Redesigning a nanobody against a YrhB domain-containing protein

The target was a YrhB domain-containing protein from Actinomycetes, possibly a single domain of it: MILRDAWHRAQEMLDSTIRVRHPVEIVICAVVEHETAWAFAYNTRPFLENADFLAGLVGNGPVVVPKNGDSPFLASSARPILEQLDQLDQLASEA

The starting nanobody, numbered sequentially along its chain, was: QVQLQESGGGLVQPGGSLRLSCAASGTTVLSKEMGWYRQAPGKERELVASIDLFGSTNYAESVEGRFTISRDNVKNTLYLQMNSLKPEDTAMYYCRDSFFKSWGQGTQVTVSS

Predicted starting complex, target first:
Amino acid sequence: MILRDAWHRAQEMLDSTIRVRHPVEIVICAVVEHETAWAFAYNTRPFLENADFLAGLVGNGPVVVPKNGDSPFLASSARPILEQLDQLDQLASEA
Amino acid sequence: QVQLQESGGGLVQPGGSLRLSCAASGTTVLSKEMGWYRQAPGKERELVASIDLFGSTNYAESVEGRFTISRDNVKNTLYLQMNSLKPEDTAMYYCRDSFFKSWGQGTQVTVSS
Repeated sequence: MILRDAWHRAQEMLDSTIRVRHPVEIVICAVVEHETAWAFAYNTRPFLENADFLAGLVGNGPVVVPKNGDSPFLASSARPILEQLDQLDQLASEA
Repeated sequence: QVQLQESGGGLVQPGGSLRLSCAASGTTVLSKEMGWYRQAPGKERELVASIDLFGSTNYAESVEGRFTISRDNVKNTLYLQMNSLKPEDTAMYYCRDSFFKSWGQGTQVTVSS
């Protein structure tokens, strides 16, 4: 799965889940590539473009898009994303 | 702590070439969009070129055809190839990313005979 495809899947998830519950546009602003997945950071457009911190999301975990085509999911905001992805890889490789 | 570090500036004769680099250290985060700006003494900082993660580019009219922006997502590095340099390209050149809304410290480009 290439970055462009993963980006679209992450945006679709955001549009159908988080965007539905928020009055402002939710925008992907960065990506972290891991061996088996992509992780996408996001926040509101007013926050990202205008530094409107009152409109910003707080405590939102990134969207994870597995490269194998599994469904995207939200990761925890309580732990570094690379640690979470490393743990998933270790569990998958211990078959 | 993310820091942007520009390099590759210098003194060059008209018609010469330089390649600027901007390294994002301290993170594996790849910002959606990065760009080069420049500021000459007494002028406002202006956009020179930008590029997104998908390779879409935008150039100021004054540099189109002479400058090429590129990025290496593996090294998390932004480049500006500057060809056919003119005295009016003399400025401090800055890199910026869209995620951190941050500026680098700049690298001086001076074009004079």

All structures and effects on binding here were computed, not measured.

In the first round, V29A was predicted to boost binding. The binder's V29, in CDR1, had rested against V32 on a target strand, whereas alanine only grazed the target's A30, V31 and V32. Lighter contact does not explain a gain, though the branched valine may have been an awkward fit beside the strand. The A29 design became the reference.

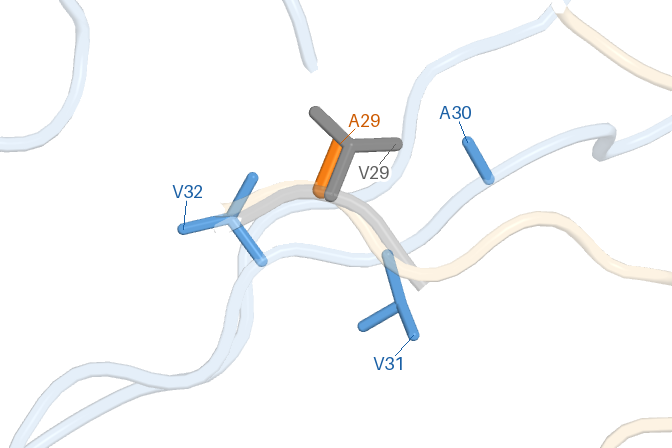
V29A beside target residues A30, V31 and V32, with the old side chain in gray, the new one in orange and the target's residues in blue. Throughout, dashed lines are the polar contacts of just the one model drawn; the text counts only contacts that most of the models share.

The F54Q mutant of round two was expected to bind far less avidly than the reference. In CDR2, the binder's F54 had lain against L3, R4 and W7 of a target helix. With glutamine there, the binder could not be placed reliably on the target. A flexible, polar amide was probably a poor substitute for a flat ring against leucine, tryptophan and the hydrocarbon stem of arginine. F54 stayed.

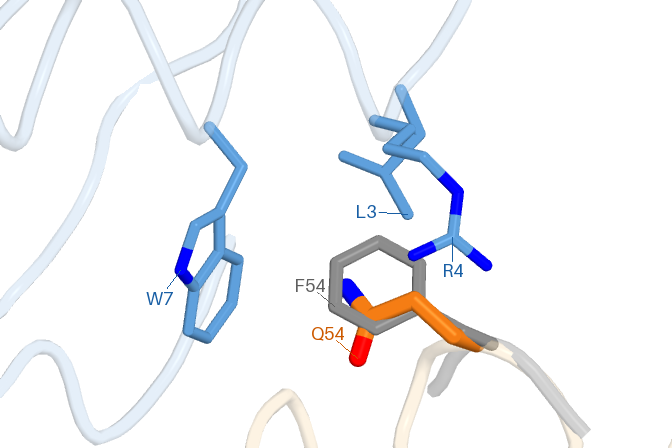
F54Q laid onto the earlier design's pose, with target residues L3, R4 and W7.

In round three, the predicted effect of T28V, judged against the reference, was about neutral. This CDR1 threonine had touched the target's L82, and valine kept that contact while also reaching the target's V32. The two side chains are nearly the same shape, so the position seemed indifferent to trading a hydroxyl for a methyl. The reference kept T28.

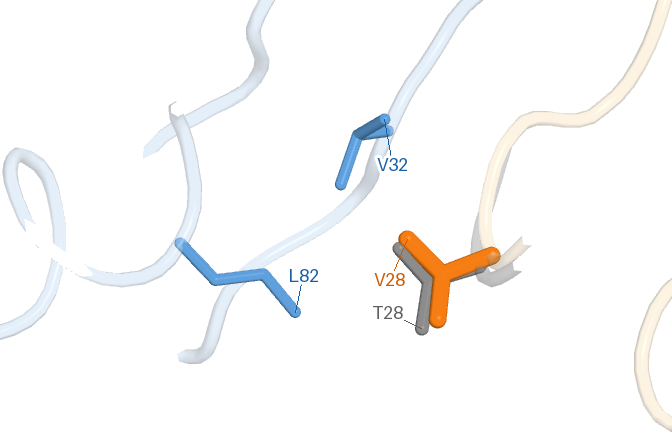
T28V with target residues V32 and L82.

With K32Y and K101I introduced together in round four, the modelled affinity rose. In CDR1, tyrosine did what lysine had done, leaning on the target's W7 and C29 and sharing a backbone-to-backbone hydrogen bond with C29. In CDR3, K101 had pressed against the target's L48 and hydrogen-bonded to its backbone, while isoleucine merely brushed F47 and L48. Both substitutions removed a charge next to nonpolar surface, which may have helped, but neither could be credited alone. Both entered the reference.

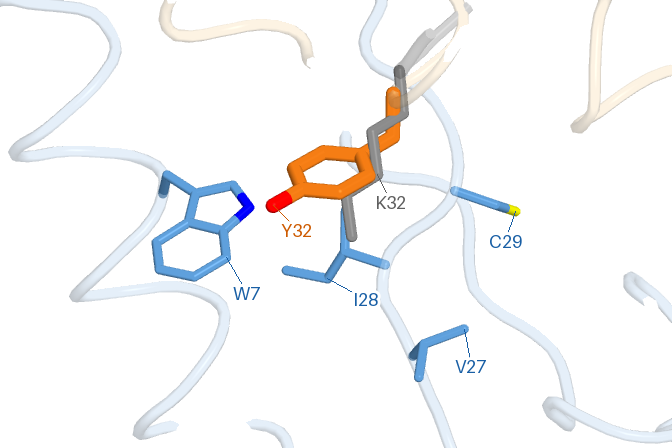
K32Y with target residues W7, V27, I28 and C29.

Introduced in round five, A29W gave an improved predicted affinity. Where alanine had skimmed the surface, tryptophan settled against the target's strand residues A30, V31, V32, A39, F40 and A41, and extended to P62 and the helical I81. This patch is nonpolar and rich in small side chains, which probably left room for a broad indole ring. Since alanine had outdone valine, shape seemed to matter as well as size. W29 was carried forward.

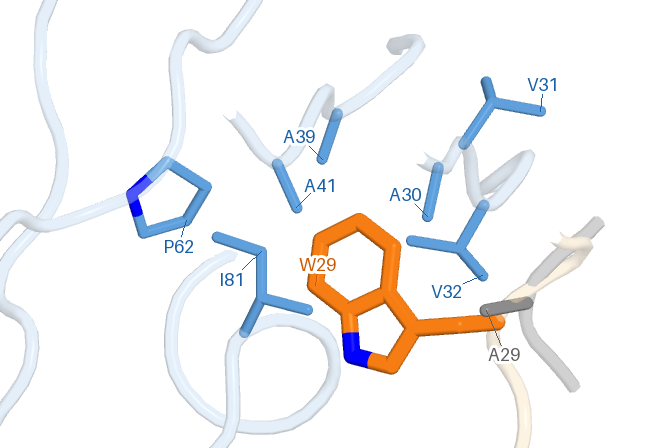
A29W with target residues A30, V31, V32, A39, A41, P62 and I81.

Round six introduced W29V, and what the prediction showed was much looser binding. The tryptophan's wide footprint shrank to a glancing touch on the target's A30, V31 and V32, and the binder's T28 lost hold of the target's L82. Valine is hydrophobic too, but it was evidently too short to cover the patch. The reference kept W29.

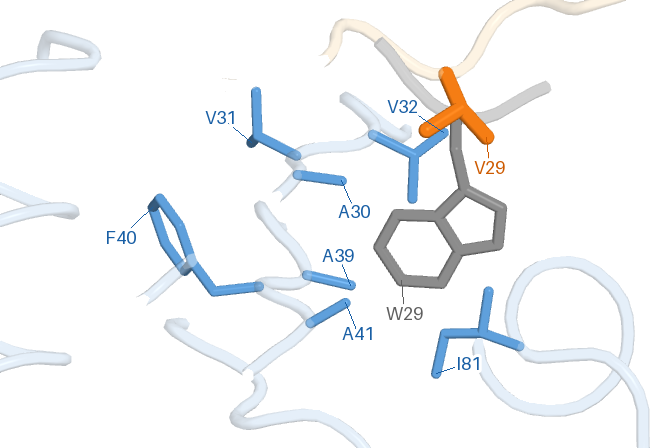
W29V with target residues A30, V31, V32, A39, F40, A41 and I81.

In round seven, S98G was predicted to boost binding. Both serine and glycine at this CDR3 position made only faint contact with the target's L48, and the changes appeared nearby. The binder's R96 gained a hydrogen bond to the L48 backbone, and its I101 now packed against L48. Glycine allows backbone angles that other residues resist, so it may have let the loop sit more snugly against this target helix. G98 joined the reference.

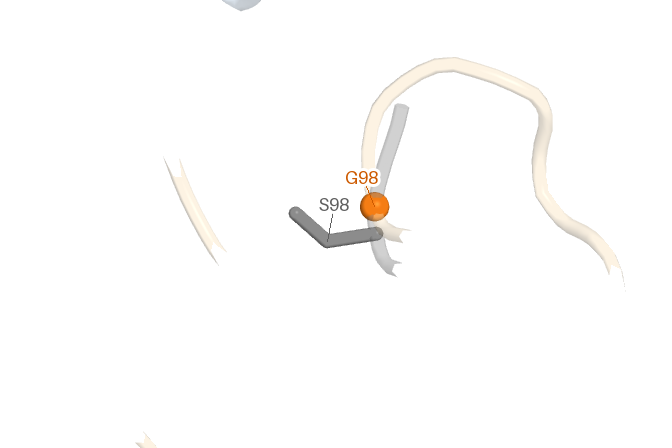
S98G, with no target residue close enough to be drawn.

The R96W mutant of round eight was expected to bind less avidly than the reference. The binder's arginine had supplied the new hydrogen bond to the backbone of the target's L48, and tryptophan found no lasting contact to replace it. A long, flexible side chain tipped with hydrogen bond donors was presumably better able to reach that backbone than a rigid ring. R96 was retained.

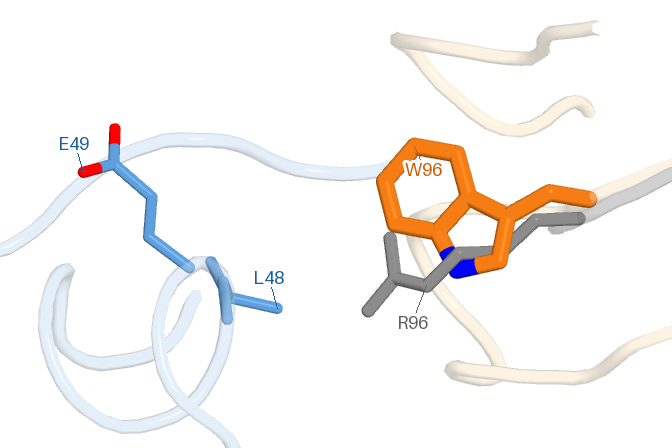
R96W with target residues L48 and E49.

In round nine, the computed effect of F99L on binding was a reduction. In CDR3, F99 had covered the target's C29, A30 and A41. Leucine held on to C29 and A30 but fell short of A41, and a new contact between the binder's I101 and the target's A51 did not make up the difference. The ring's reach across the strands appeared to count, so F99 stayed.

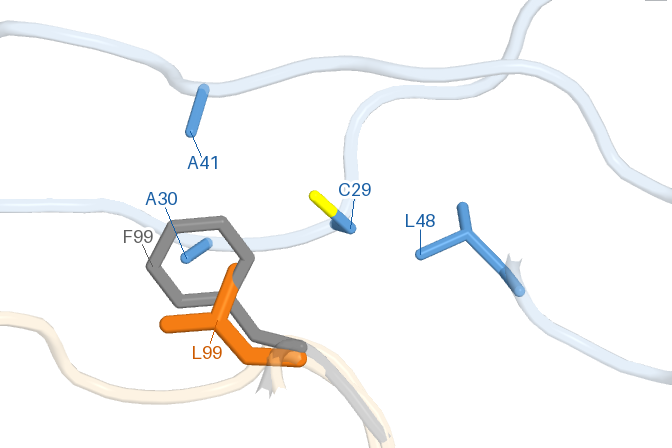
F99L with target residues C29, A30, A41 and L48.

With Y32R introduced in round ten, the predicted affinity fell sharply. Arginine lay against the target's A30, giving up tyrosine's packing on W7 and C29 and the backbone hydrogen bond to C29. The backbone bond to the target's V31 also passed from the binder's L30 to its S31, suggesting that CDR1 had slipped along the strand. Positive charge alone was an unlikely cause, because lysine had kept the original arrangement. Y32 remained in the reference.

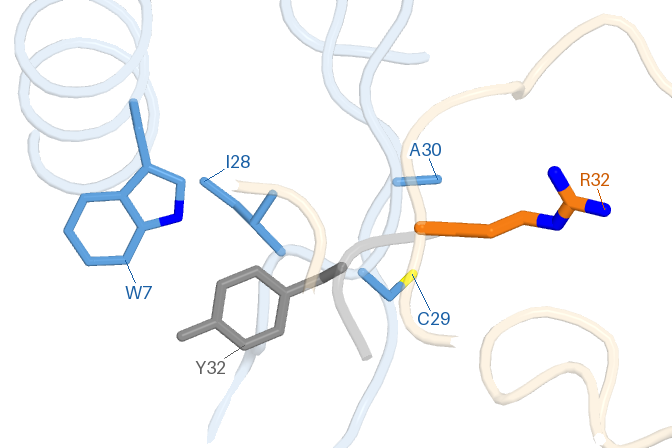
Y32R with target residues W7, I28, C29 and A30.

Introduced in round eleven, F54I left the modelled affinity severely compromised. Isoleucine made no stable contact where phenylalanine had met the target's L3, R4 and W7. Taken with the glutamine result, this suggested that the helix needed more than a hydrophobic partner, and that the length and flat face of the ring mattered. F54 was kept.

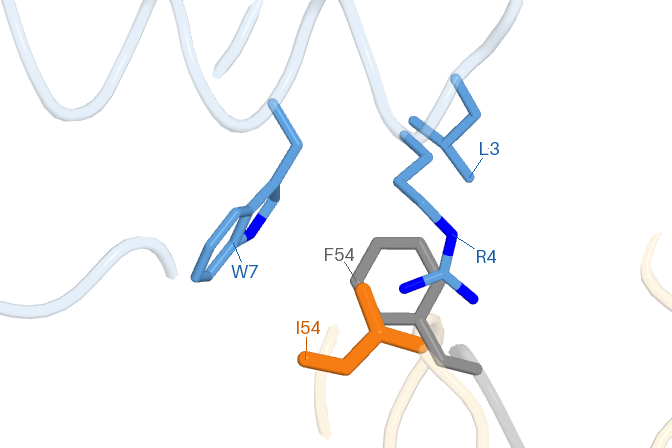
F54I with target residues L3, R4 and W7.

Round twelve paired W29V with F99V, and the prediction was for much looser binding. The binder's V29 hardly met the target's A30, V31 and V32, while its V99 kept C29 and A30 but lost A41. Elsewhere, the binder's T28 left L82, its I101 left F47, and its R96 no longer bonded to the L48 backbone. W29V had already caused a large drop by itself, so the share due to F99V was unclear. Neither was adopted.

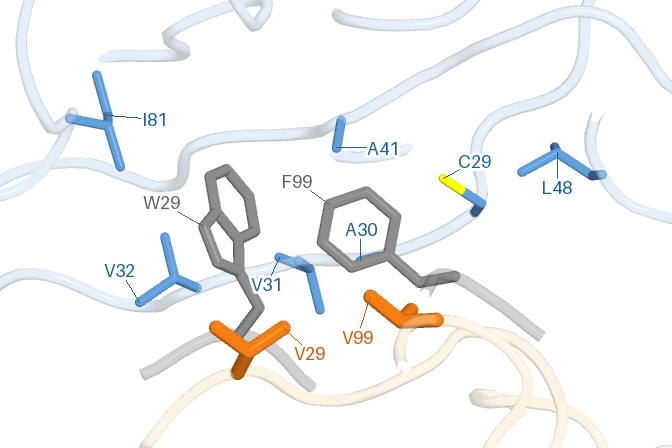
W29V and F99V with target residues C29, A30, V31, V32, A41, L48 and I81.

In round thirteen, Y32W was predicted to leave binding essentially unaltered. Tryptophan preserved the packing on the target's W7 and C29 and the backbone bond to C29, and it also reached I28, V31 and F40. The site apparently accepted either aromatic ring, although the contacts did not explain why the wider footprint brought no gain. The reference stayed with Y32.

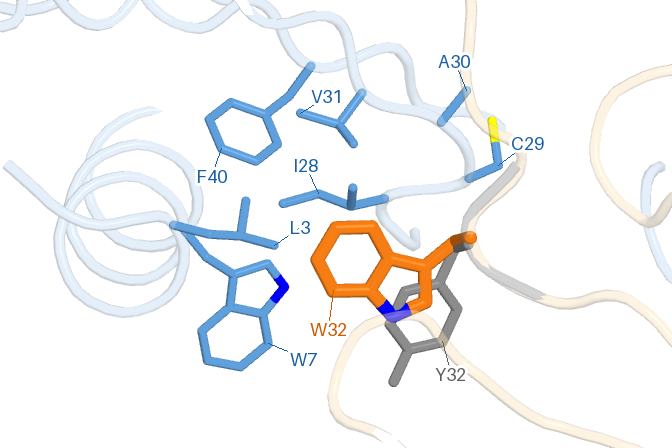
Y32W with target residues L3, W7, I28, C29, A30, V31 and F40.

The double mutant of round fourteen, R96S with I101V, was expected to bind less avidly than the reference. Serine lost arginine's hydrogen bond to the backbone of the target's L48, and valine lost isoleucine's packing on F47 and L48. Neither held a steady contact, probably because both were too short to reach the helix. The cost could not be divided between them, and both were dropped.

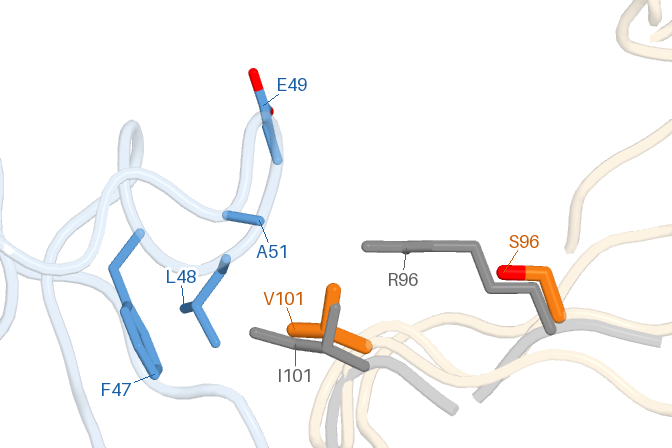
R96S and I101V with target residues F47, L48, E49 and A51.

In round fifteen, the predicted effect of F54Y together with G98E was a large reduction. The binder's F54 had sat on the target's L3, R4 and W7, with G98 just grazing L48, but the variant had no reliable placement. The added hydroxyl may have been hard to accommodate, or glutamate may have disturbed CDR3 by adding bulk and charge. Either or both could have been responsible, and the reference was unchanged.

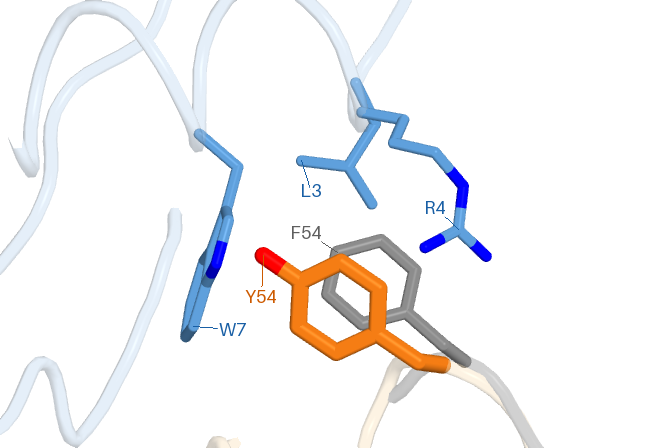
F54Y laid onto the earlier design's pose, with target residues L3, R4 and W7.

With W29V introduced again in round sixteen, this time on the reference containing G98, the modelled affinity fell steeply. Valine once more traded the tryptophan's broad packing for a light touch on the target's A30, V31 and V32, and the binder's T28 parted from L82. The binder's E33 also came close to the target's E49, a potentially repulsive pairing of negative charges. W29 stayed.

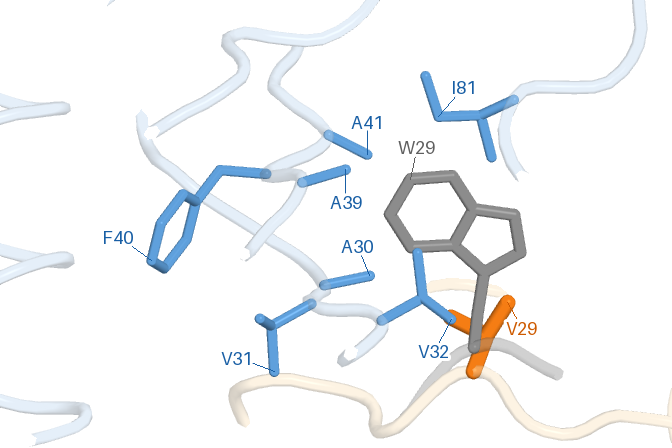
W29V with target residues A30, V31, V32, A39, F40, A41 and I81.

The best design overall was the reference set in round seven. It carried V29W, K32Y, S98G and K101I, had a confidently modelled interface, and was predicted to bind far better than the starting nanobody.

Its sequence was: QVQLQESGGGLVQPGGSLRLSCAASGTTWLSYEMGWYRQAPGKERELVASIDLFGSTNYAESVEGRFTISRDNVKNTLYLQMNSLKPEDTAMYYCRDGFFISWGQGTQVTVSS

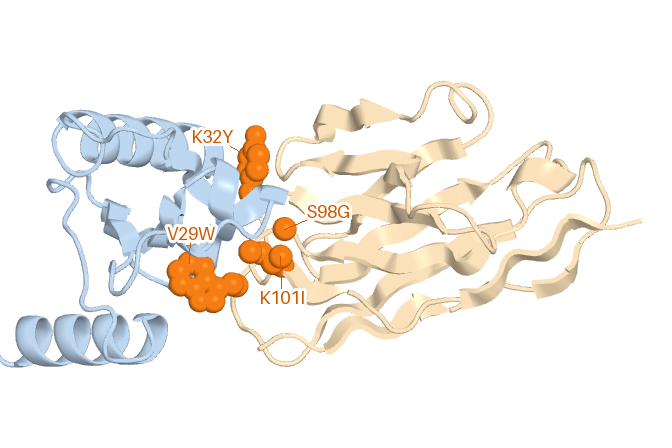
The whole final complex, with the target in pale blue, the binder in pale orange and the side chains that differ from the start as orange spheres.

For this target, the predictions favored aromatic rings on the nonpolar surfaces. The binder did best with tryptophan at 29, spanning the patch from the target's A30 to P62 and I81, phenylalanine at 54 against the helix bearing L3, R4 and W7, and phenylalanine at 99 over C29, A30 and A41. Tyrosine or tryptophan suited position 32, beside the target's W7. These rings were accompanied by backbone hydrogen bonds from binder positions 30 and 32 to the target's V31 and C29.

Around the target's F47 and L48, the favored binder combination was arginine at 96 for the hydrogen bond, glycine at 98, probably for loop shape, and isoleucine at 101 for packing, though that isoleucine was never tested alone. Position 28 took threonine or valine about equally well. The predictions argued against smaller, nonaromatic side chains at 29, 54 and 99, arginine at 32, tryptophan at 96, and shortening 96 and 101 together.